Side-chain swaps in a minibinder against a MORN repeat protein

Our target is a MORN repeat variant from Bacteroidota.

Target sequence: MIRVNENDPDLEYAGIDAGGGNMYNYKGEPFTGAIVDLYPNGDLRGLAEFRNGYTDGMQADYYANGQVKEQYYTKYNRMYDSYKFWAESGKLLIHVEHDKNGEVISRFIDKEKSI

Starting minibinder: RKGEFSFRRQADRILAKLLDLGEFAAARAAGEASFPVRDSDDRPRRLIFDFLGPNEVQASLVPPDSTEPLDPDDPLAAIYPIPALLRLYAPYLR

Predicted complex (target, then binder):
């Protein structure tokens, strides 16, 4: 899977599709791969996987110390499987599980929450 | 160009989180919400959500001391169709 920096000049924003997701093209074609966003020191800040221009696969954000902050999965711009959110300490604060239809089947939210 | 993807991703993430935590309806009723964030250069910023009507919310990435949304044509502004957001995240509204 190719990784493209968010600043890549061949990466083009293609608007929002009818399903509400942001769409991207790469070198004039619907993008398949990962777009990465970096901290100023070059460390990974965010990663978004795409297929045919849609978010599809792992969507993740990281704290500056390298620990995962938020991770969830999409298929055709829809959340499926799991959504997780952690504090900088590594404590899991939010965990949502979805069935194959995208319906929530369990939800955990810690008292200590943040956006 | 620089920072536009980061802006849209953070706006997407916060909207998703508001829906996931059941806080979207309150923000919509208030007509606005704002959150401290960091831009692509890791500088403090504010993300403002302005509810333009029953079907649209605009995100704007602004300086941390600003309370004013950007012009909708600004590259650091984005209009989200609310029906599309609700369709994308429908299970969180139950």
């Amino acid at each position: 899977m190719i990784r493209v920096n968010e600043n890549d000049p061949d990466l083009e924003y293609a608007g929002i599709d009818a399903g509400g997701g942001n769409m991207y093209n790469y070198k004039g074609e619907p993008f398949t791969g990962a777009i990465v966003d970096l901290y100023p020191n070059g460390d990974l800040r965010g990663l978004a996987e795409f297929r045919n221009g849609y978010t599809d696969g792992m969507q993740a954000d990281y704290y500056a110390n390298g620990q995962v902050k938020e991770q969830y999965y999409t298929k055709y711009n829809r959340m499926y499987d799991s959504y997780k959110f952690w504090a900088e300490s590594g404590k899991l604060l939010i965990h949502v599980e979805h069935d194959k239809n995208g319906e929530v089947i369990s939800r955990f939210i810690d008292k200590e929450k943040s956006i | 160009r620089k920072g536009e993807f980061s802006f849209r991703r953070q706006a997407d993430r916060i909207l998703a989180k508001l829906l996931d935590l059941g806080e979207f309806a309150a923000a919509r009723a208030a007509g606005e919400a704002s959150f401290p964030v960091r831009d692509s250069d890791d500088r403090p910023r504010r993300l403002i959500f302005d509810f333009l009507g029953p079907n649209e919310v605009q995100a704007s990435l602004v300086p941390p001391d600003s309370t004013e949304p950007l012009d909708p044509d600004d590259p650091l502004a984005a209009i989200y169709p609310i029906p599309a957001l609700l369709r994308l995240y429908a299970p969180y509204l139950r």

Every structure and every verdict on binding here comes from computation, and none from experiment.

We begin with R13N/D42G, which ranks far lower than the starting design. The binder's R13, in helix 1, forms a salt bridge with the target's E70, while its D42, in strand 2, rests against target P40. After the swaps, the binder cannot be placed reliably. Asparagine lacks arginine's reach and charge, and glycine may loosen the strand, so either could be responsible.

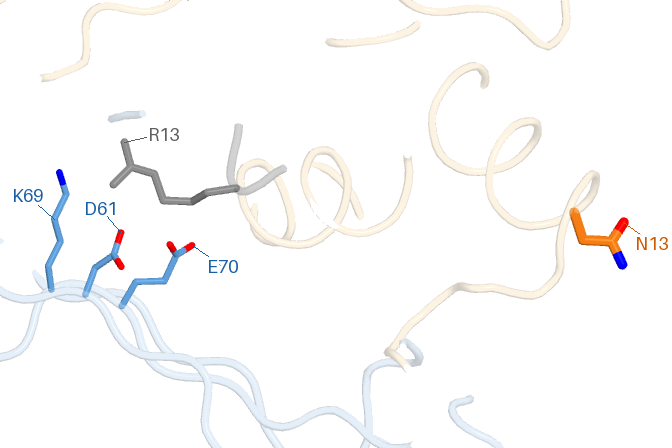
R13N laid onto the earlier pose near target D61, K69 and E70, with the old side chain gray, the new one orange and target residues blue. Each close-up shows one of several predicted models, with close polar atoms joined by dashes; the description keeps to bonds found in a majority of the models.

S6Y/Y92D ranks about level with the start, which remains our incumbent, the design to beat. In helix 1, serine's hydrogen bond to target D37 gives way to a tyrosine lying against D37 and R45. In helix 3, position 92 trades contact with target M79 and V96 for a salt bridge to R107. Gains and losses may simply cancel.

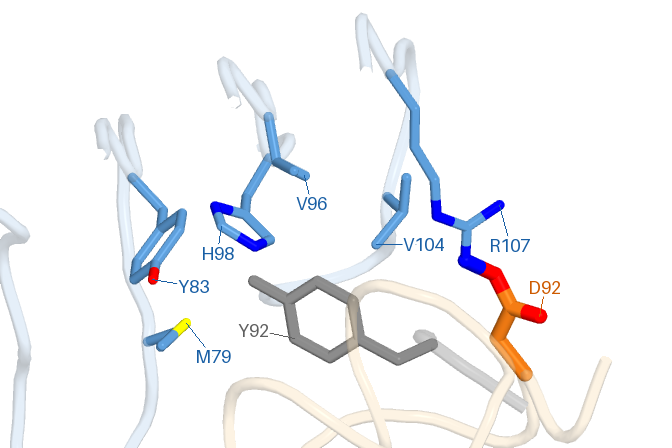
Y92D among target M79, Y83, V96, H98, V104 and R107.

With A16Q/K17R, the design ranks higher and becomes the incumbent. Both swaps lie in helix 1. Alanine has no consistent partner, whereas the longer glutamine reaches target M79. Lysine lies against target F85 and I115; arginine forms a salt bridge with target E70, despite the like charge of target K113 nearby. Added reach and charge pairing could both help, but we cannot divide the credit.

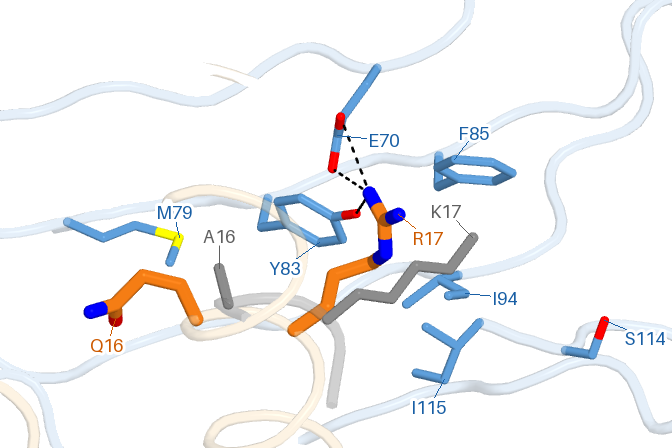
A16Q/K17R with target E70, M79, Y83, F85, I94, S114 and I115.

R1Y/Q10D ranks far below that incumbent. The binder's R1, in the opening loop, only grazes target E6, and its Q10, in helix 1, only grazes target R45, yet the variant has no dependable docking. Such faint contacts explain little, though shifting the binder toward negative charge may be unwelcome near the target's acidic residues.

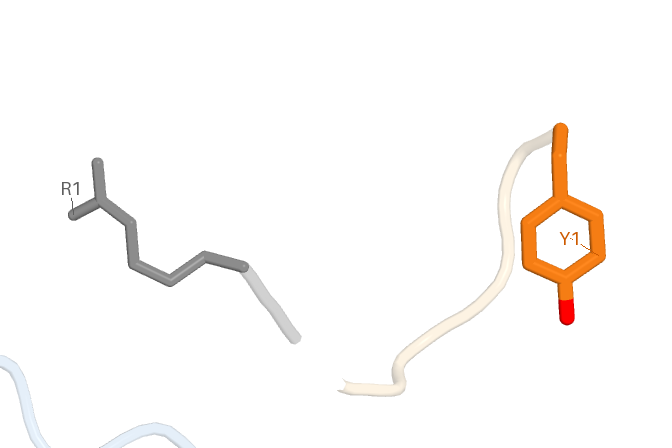
R1Y laid onto the earlier pose, with no target residue near enough to draw.

The single swap G3I also ranks far lower. This loop glycine makes a backbone hydrogen bond to target E6, and with isoleucine no convincing complex emerges. Glycine fits tight spaces and adopts backbone angles that a branched residue resists, and the loop may need either property.

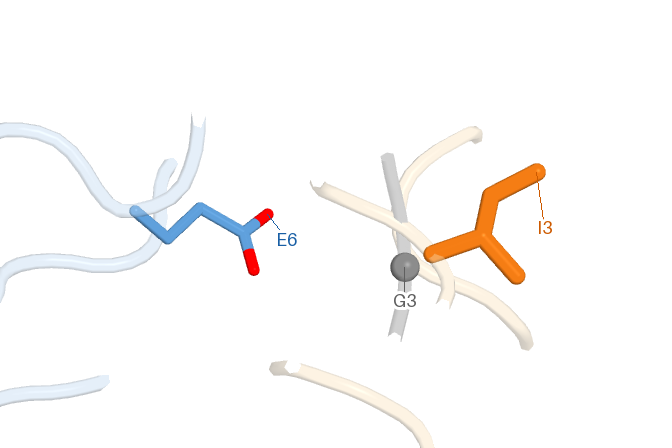
G3I beside target E6.

D39E, in the binder's first strand, ranks lower. Aspartate and glutamate both make a backbone hydrogen bond to target R45, but the binder's nearby D42 loses its contact with target Y39. Perhaps the extra methylene disturbs the local fit even though the charge is conserved.

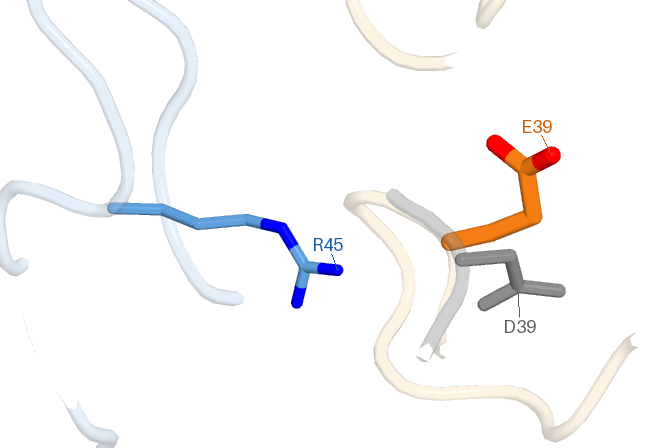
D39E beside target R45.

For K2Y/R9I, the ranking is far lower. The binder's loop residue K2 merely brushes target E6 and N7. Its R9, in helix 1, hydrogen bonds to the backbone of target L47 and A60 and pairs with D61. The variant's placement is uncertain. Isoleucine's side chain can make none of those polar bonds, so R9I is the likelier cause, although it is not tested alone.

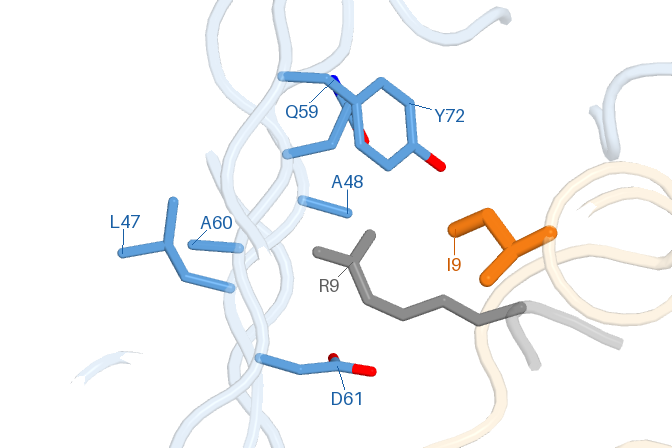
R9I with target L47, A48, Q59, A60, D61 and Y72.

F5I ranks far lower as well. The phenylalanine, early in helix 1, nestles among target E6, Y24, I35 and F50, and without it the prediction finds no trustworthy arrangement. Isoleucine is hydrophobic too, so this patch seems to need the size and flat face of a ring.

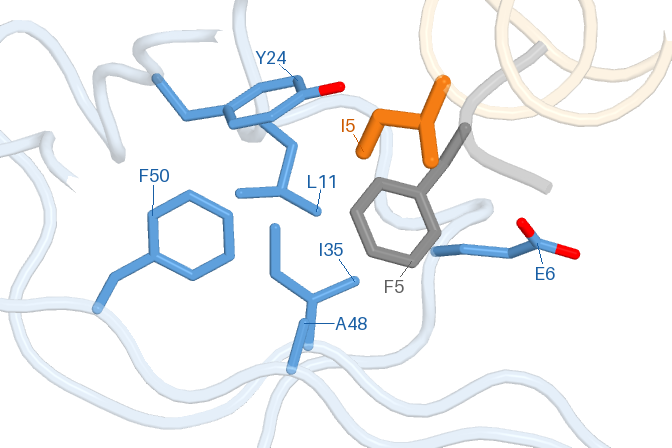
F5I among target E6, L11, Y24, I35, A48 and F50.

R17W leaves the ranking essentially unchanged, and we keep arginine. This helix 1 position gives up its salt bridge to target E70, sheds the like-charge encounter with K113, and lays an indole against target I94, K113 and I115. With charged and nonpolar groups side by side, this surface apparently accepts either kind of partner.

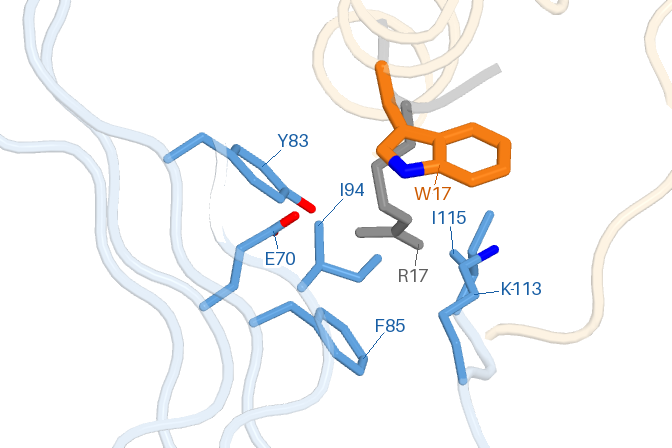
R17W with target E70, Y83, F85, I94, K113 and I115.

R8F/F35V falls far below the incumbent. The binder's R8, in helix 1, leans on target Y13, and its F35, in strand 1, on target I115. The variant yields no reliable complex. Separate contacts are disturbed together, one by exchanging a flexible cation for a rigid ring and one by shrinking the side chain, so the blame stays open.

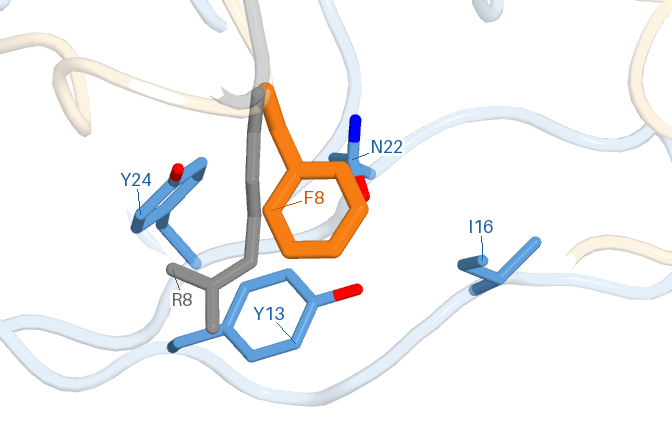
R8F laid onto the earlier pose near target Y13, I16, N22 and Y24.

E4P ranks far lower. The glutamate hardly meets target E6, so lost contact is a poor explanation for why the binder no longer docks convincingly. Proline restricts the backbone and removes an amide hydrogen, which may distort the entry to helix 1, between the binder's G3 and F5.

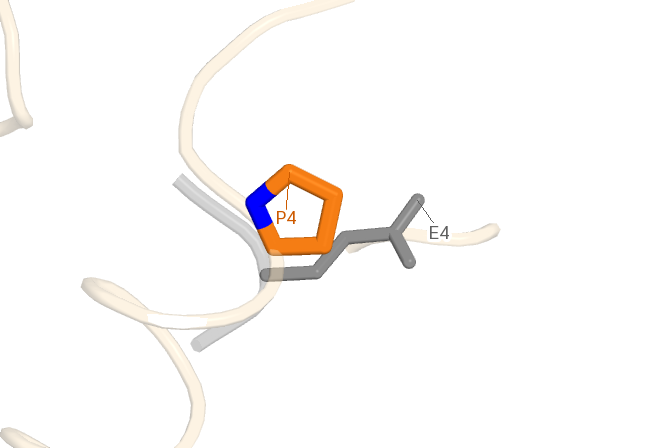
E4P, with no target residue within drawing distance.

L88R/Y89F ranks higher, and both helix 3 swaps join the incumbent. Leucine only skims target R78, while arginine lies against target G19 and hydrogen bonds to the backbone of G20. Glycines leave the main chain accessible, which suits a long hydrogen bond donor. Position 89 goes from slight contact with target M79 to nothing consistent. The contacts point toward the arginine, but no variant isolates it.

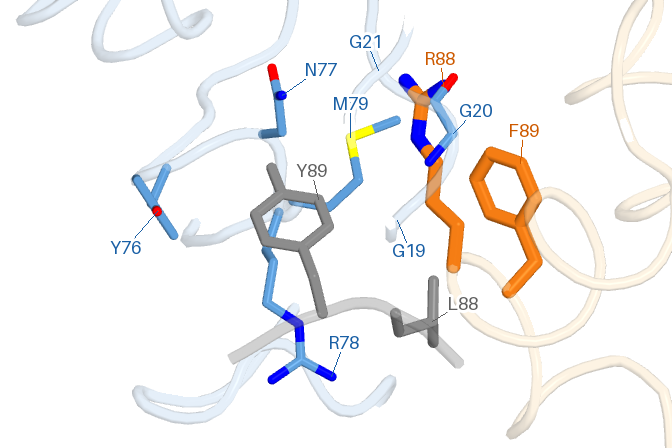
L88R/Y89F with target G19, G20, G21, Y76, N77, R78 and M79.

Back in the opening loop, G3R ranks lower. The backbone hydrogen bond to target E6 disappears, and arginine finds no lasting partner. New bonds elsewhere, including one from binder R13 to target D61, evidently do not compensate. Since isoleucine also ranks lower here, glycine's small size or flexibility probably matters.

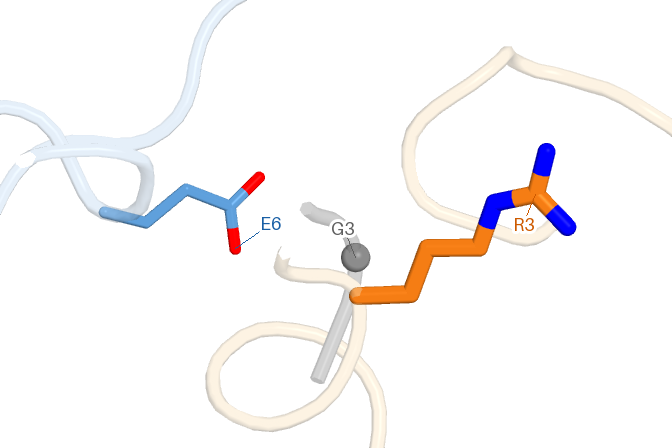
G3R beside target E6.

D20I ranks far higher and takes over as the incumbent. Aspartate, in helix 1, scarcely reaches target I109, whereas isoleucine settles against the ring of target Y83. A nonpolar side chain plausibly suits this surface better than a carboxylate, which is costly to strip of water. Contacts also shift along the helix: binder F5 and S6 gain hydrogen bonds to target E6 and D37, respectively, while binder R9 loses its bonds to the target backbone.

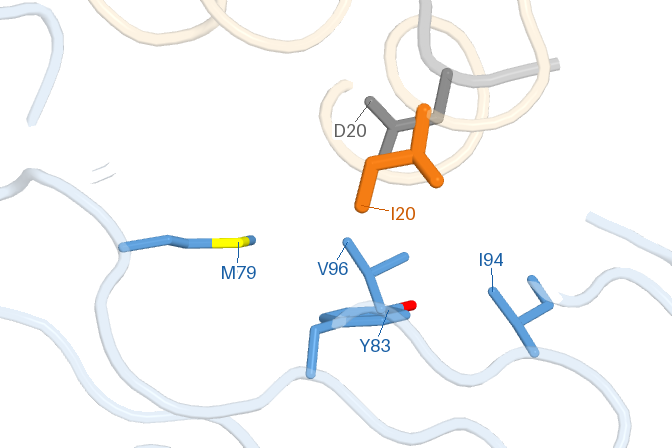
D20I among target M79, Y83, I94 and V96.

A84W makes no real difference to the ranking and is not kept. The alanine in helix 3 sits at the fringe of target residues D17 through G20, and tryptophan spreads over target I16, D17 and A18. Covering more surface is evidently not enough here.

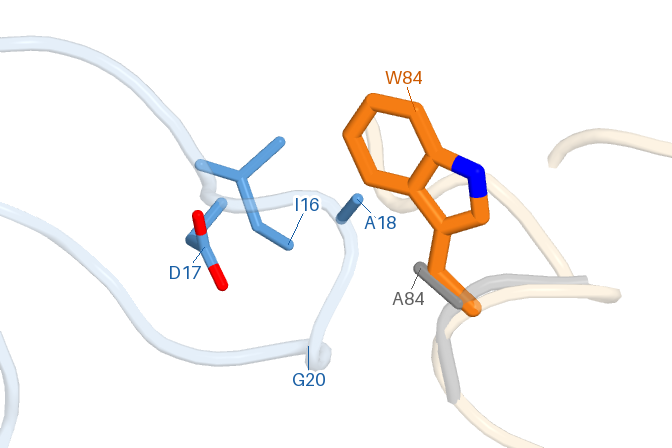
A84W with target I16, D17, A18 and G20.

D41L likewise ranks alongside the incumbent, which stays. Either side chain in this binder loop makes only glancing contact with target P40, so its chemistry seems to matter little. The hydrogen bond from binder G3 to target E6 vanishes at no apparent cost, suggesting that the glycine's value goes beyond that bond.

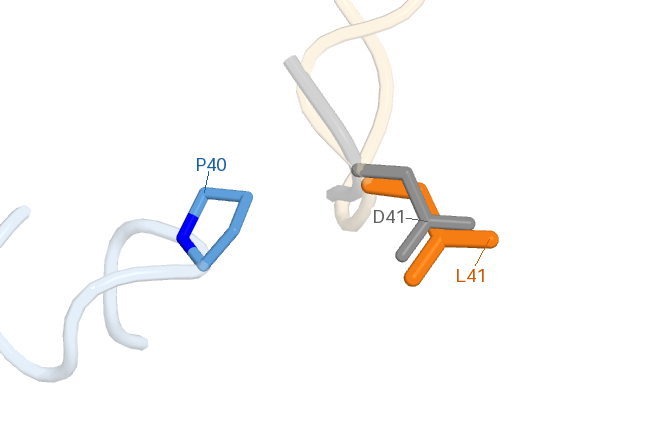
D41L beside target P40.

K2R/S6L ranks lower. The binder's loop lysine touches target N7, a contact that arginine does not hold. In helix 1, serine hydrogen bonds to target D37 and, through its backbone, to E6; leucine instead rests on target R45. Binder F5 and R9 lose some packing too. The missing polar bonds may matter, but the earlier variant containing S6Y holds level, so we cannot call serine essential.

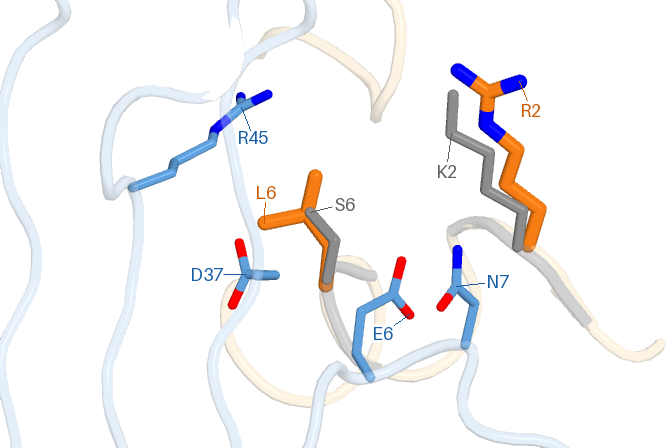
K2R/S6L with target E6, N7, D37 and R45.

The best design overall therefore carries A16Q/K17R/D20I/L88R/Y89F. It ranks far higher than the start, and its interface is predicted with confidence.

Final sequence: RKGEFSFRRQADRILQRLLILGEFAAARAAGEASFPVRDSDDRPRRLIFDFLGPNEVQASLVPPDSTEPLDPDDPLAAIYPIPALLRRFAPYLR

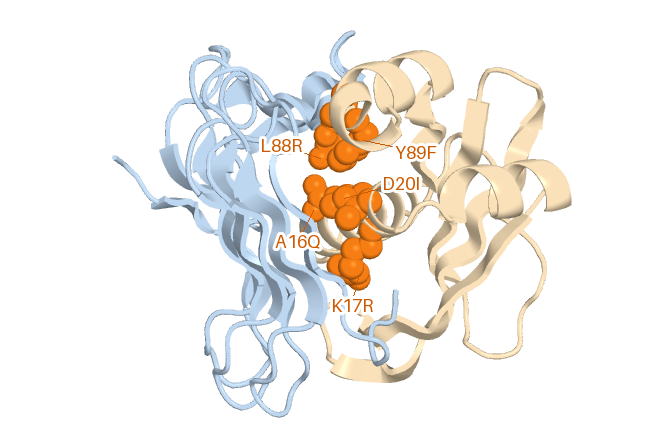
The whole final complex, with the target pale blue, the binder pale orange and side chains that differ from the start as orange spheres.

So what does this target want? The predictions favor an interface carried mainly by the binder's helix 1. At its beginning, they favor glycine at position 3 and an aromatic ring at 5, set against target Y24 and I35. Further along, they favor keeping arginines at 9 and 13, facing the target's acidic D37, D61 and E70, although that evidence comes from paired swaps. The same caution applies to keeping binder S6, R8 and F35.

Toward the other end of the helix, the clearest gain is a hydrophobic residue at 20, against target Y83. Glutamine at 16 fits beside it, hydrogen bonding to target E70 and Y72 in the final model, while position 17 takes arginine or tryptophan about equally. Helix 3 adds support, with arginine at 88 reaching the backbone of target G20.

The predictions argue against replacing the binder's G3, putting proline at 4, shrinking the ring at 5, stripping the arginines from the first half of helix 1, or lengthening the aspartate at 39. Extra hydrophobic bulk at binder positions 41 and 84 brings no expected gain in binding.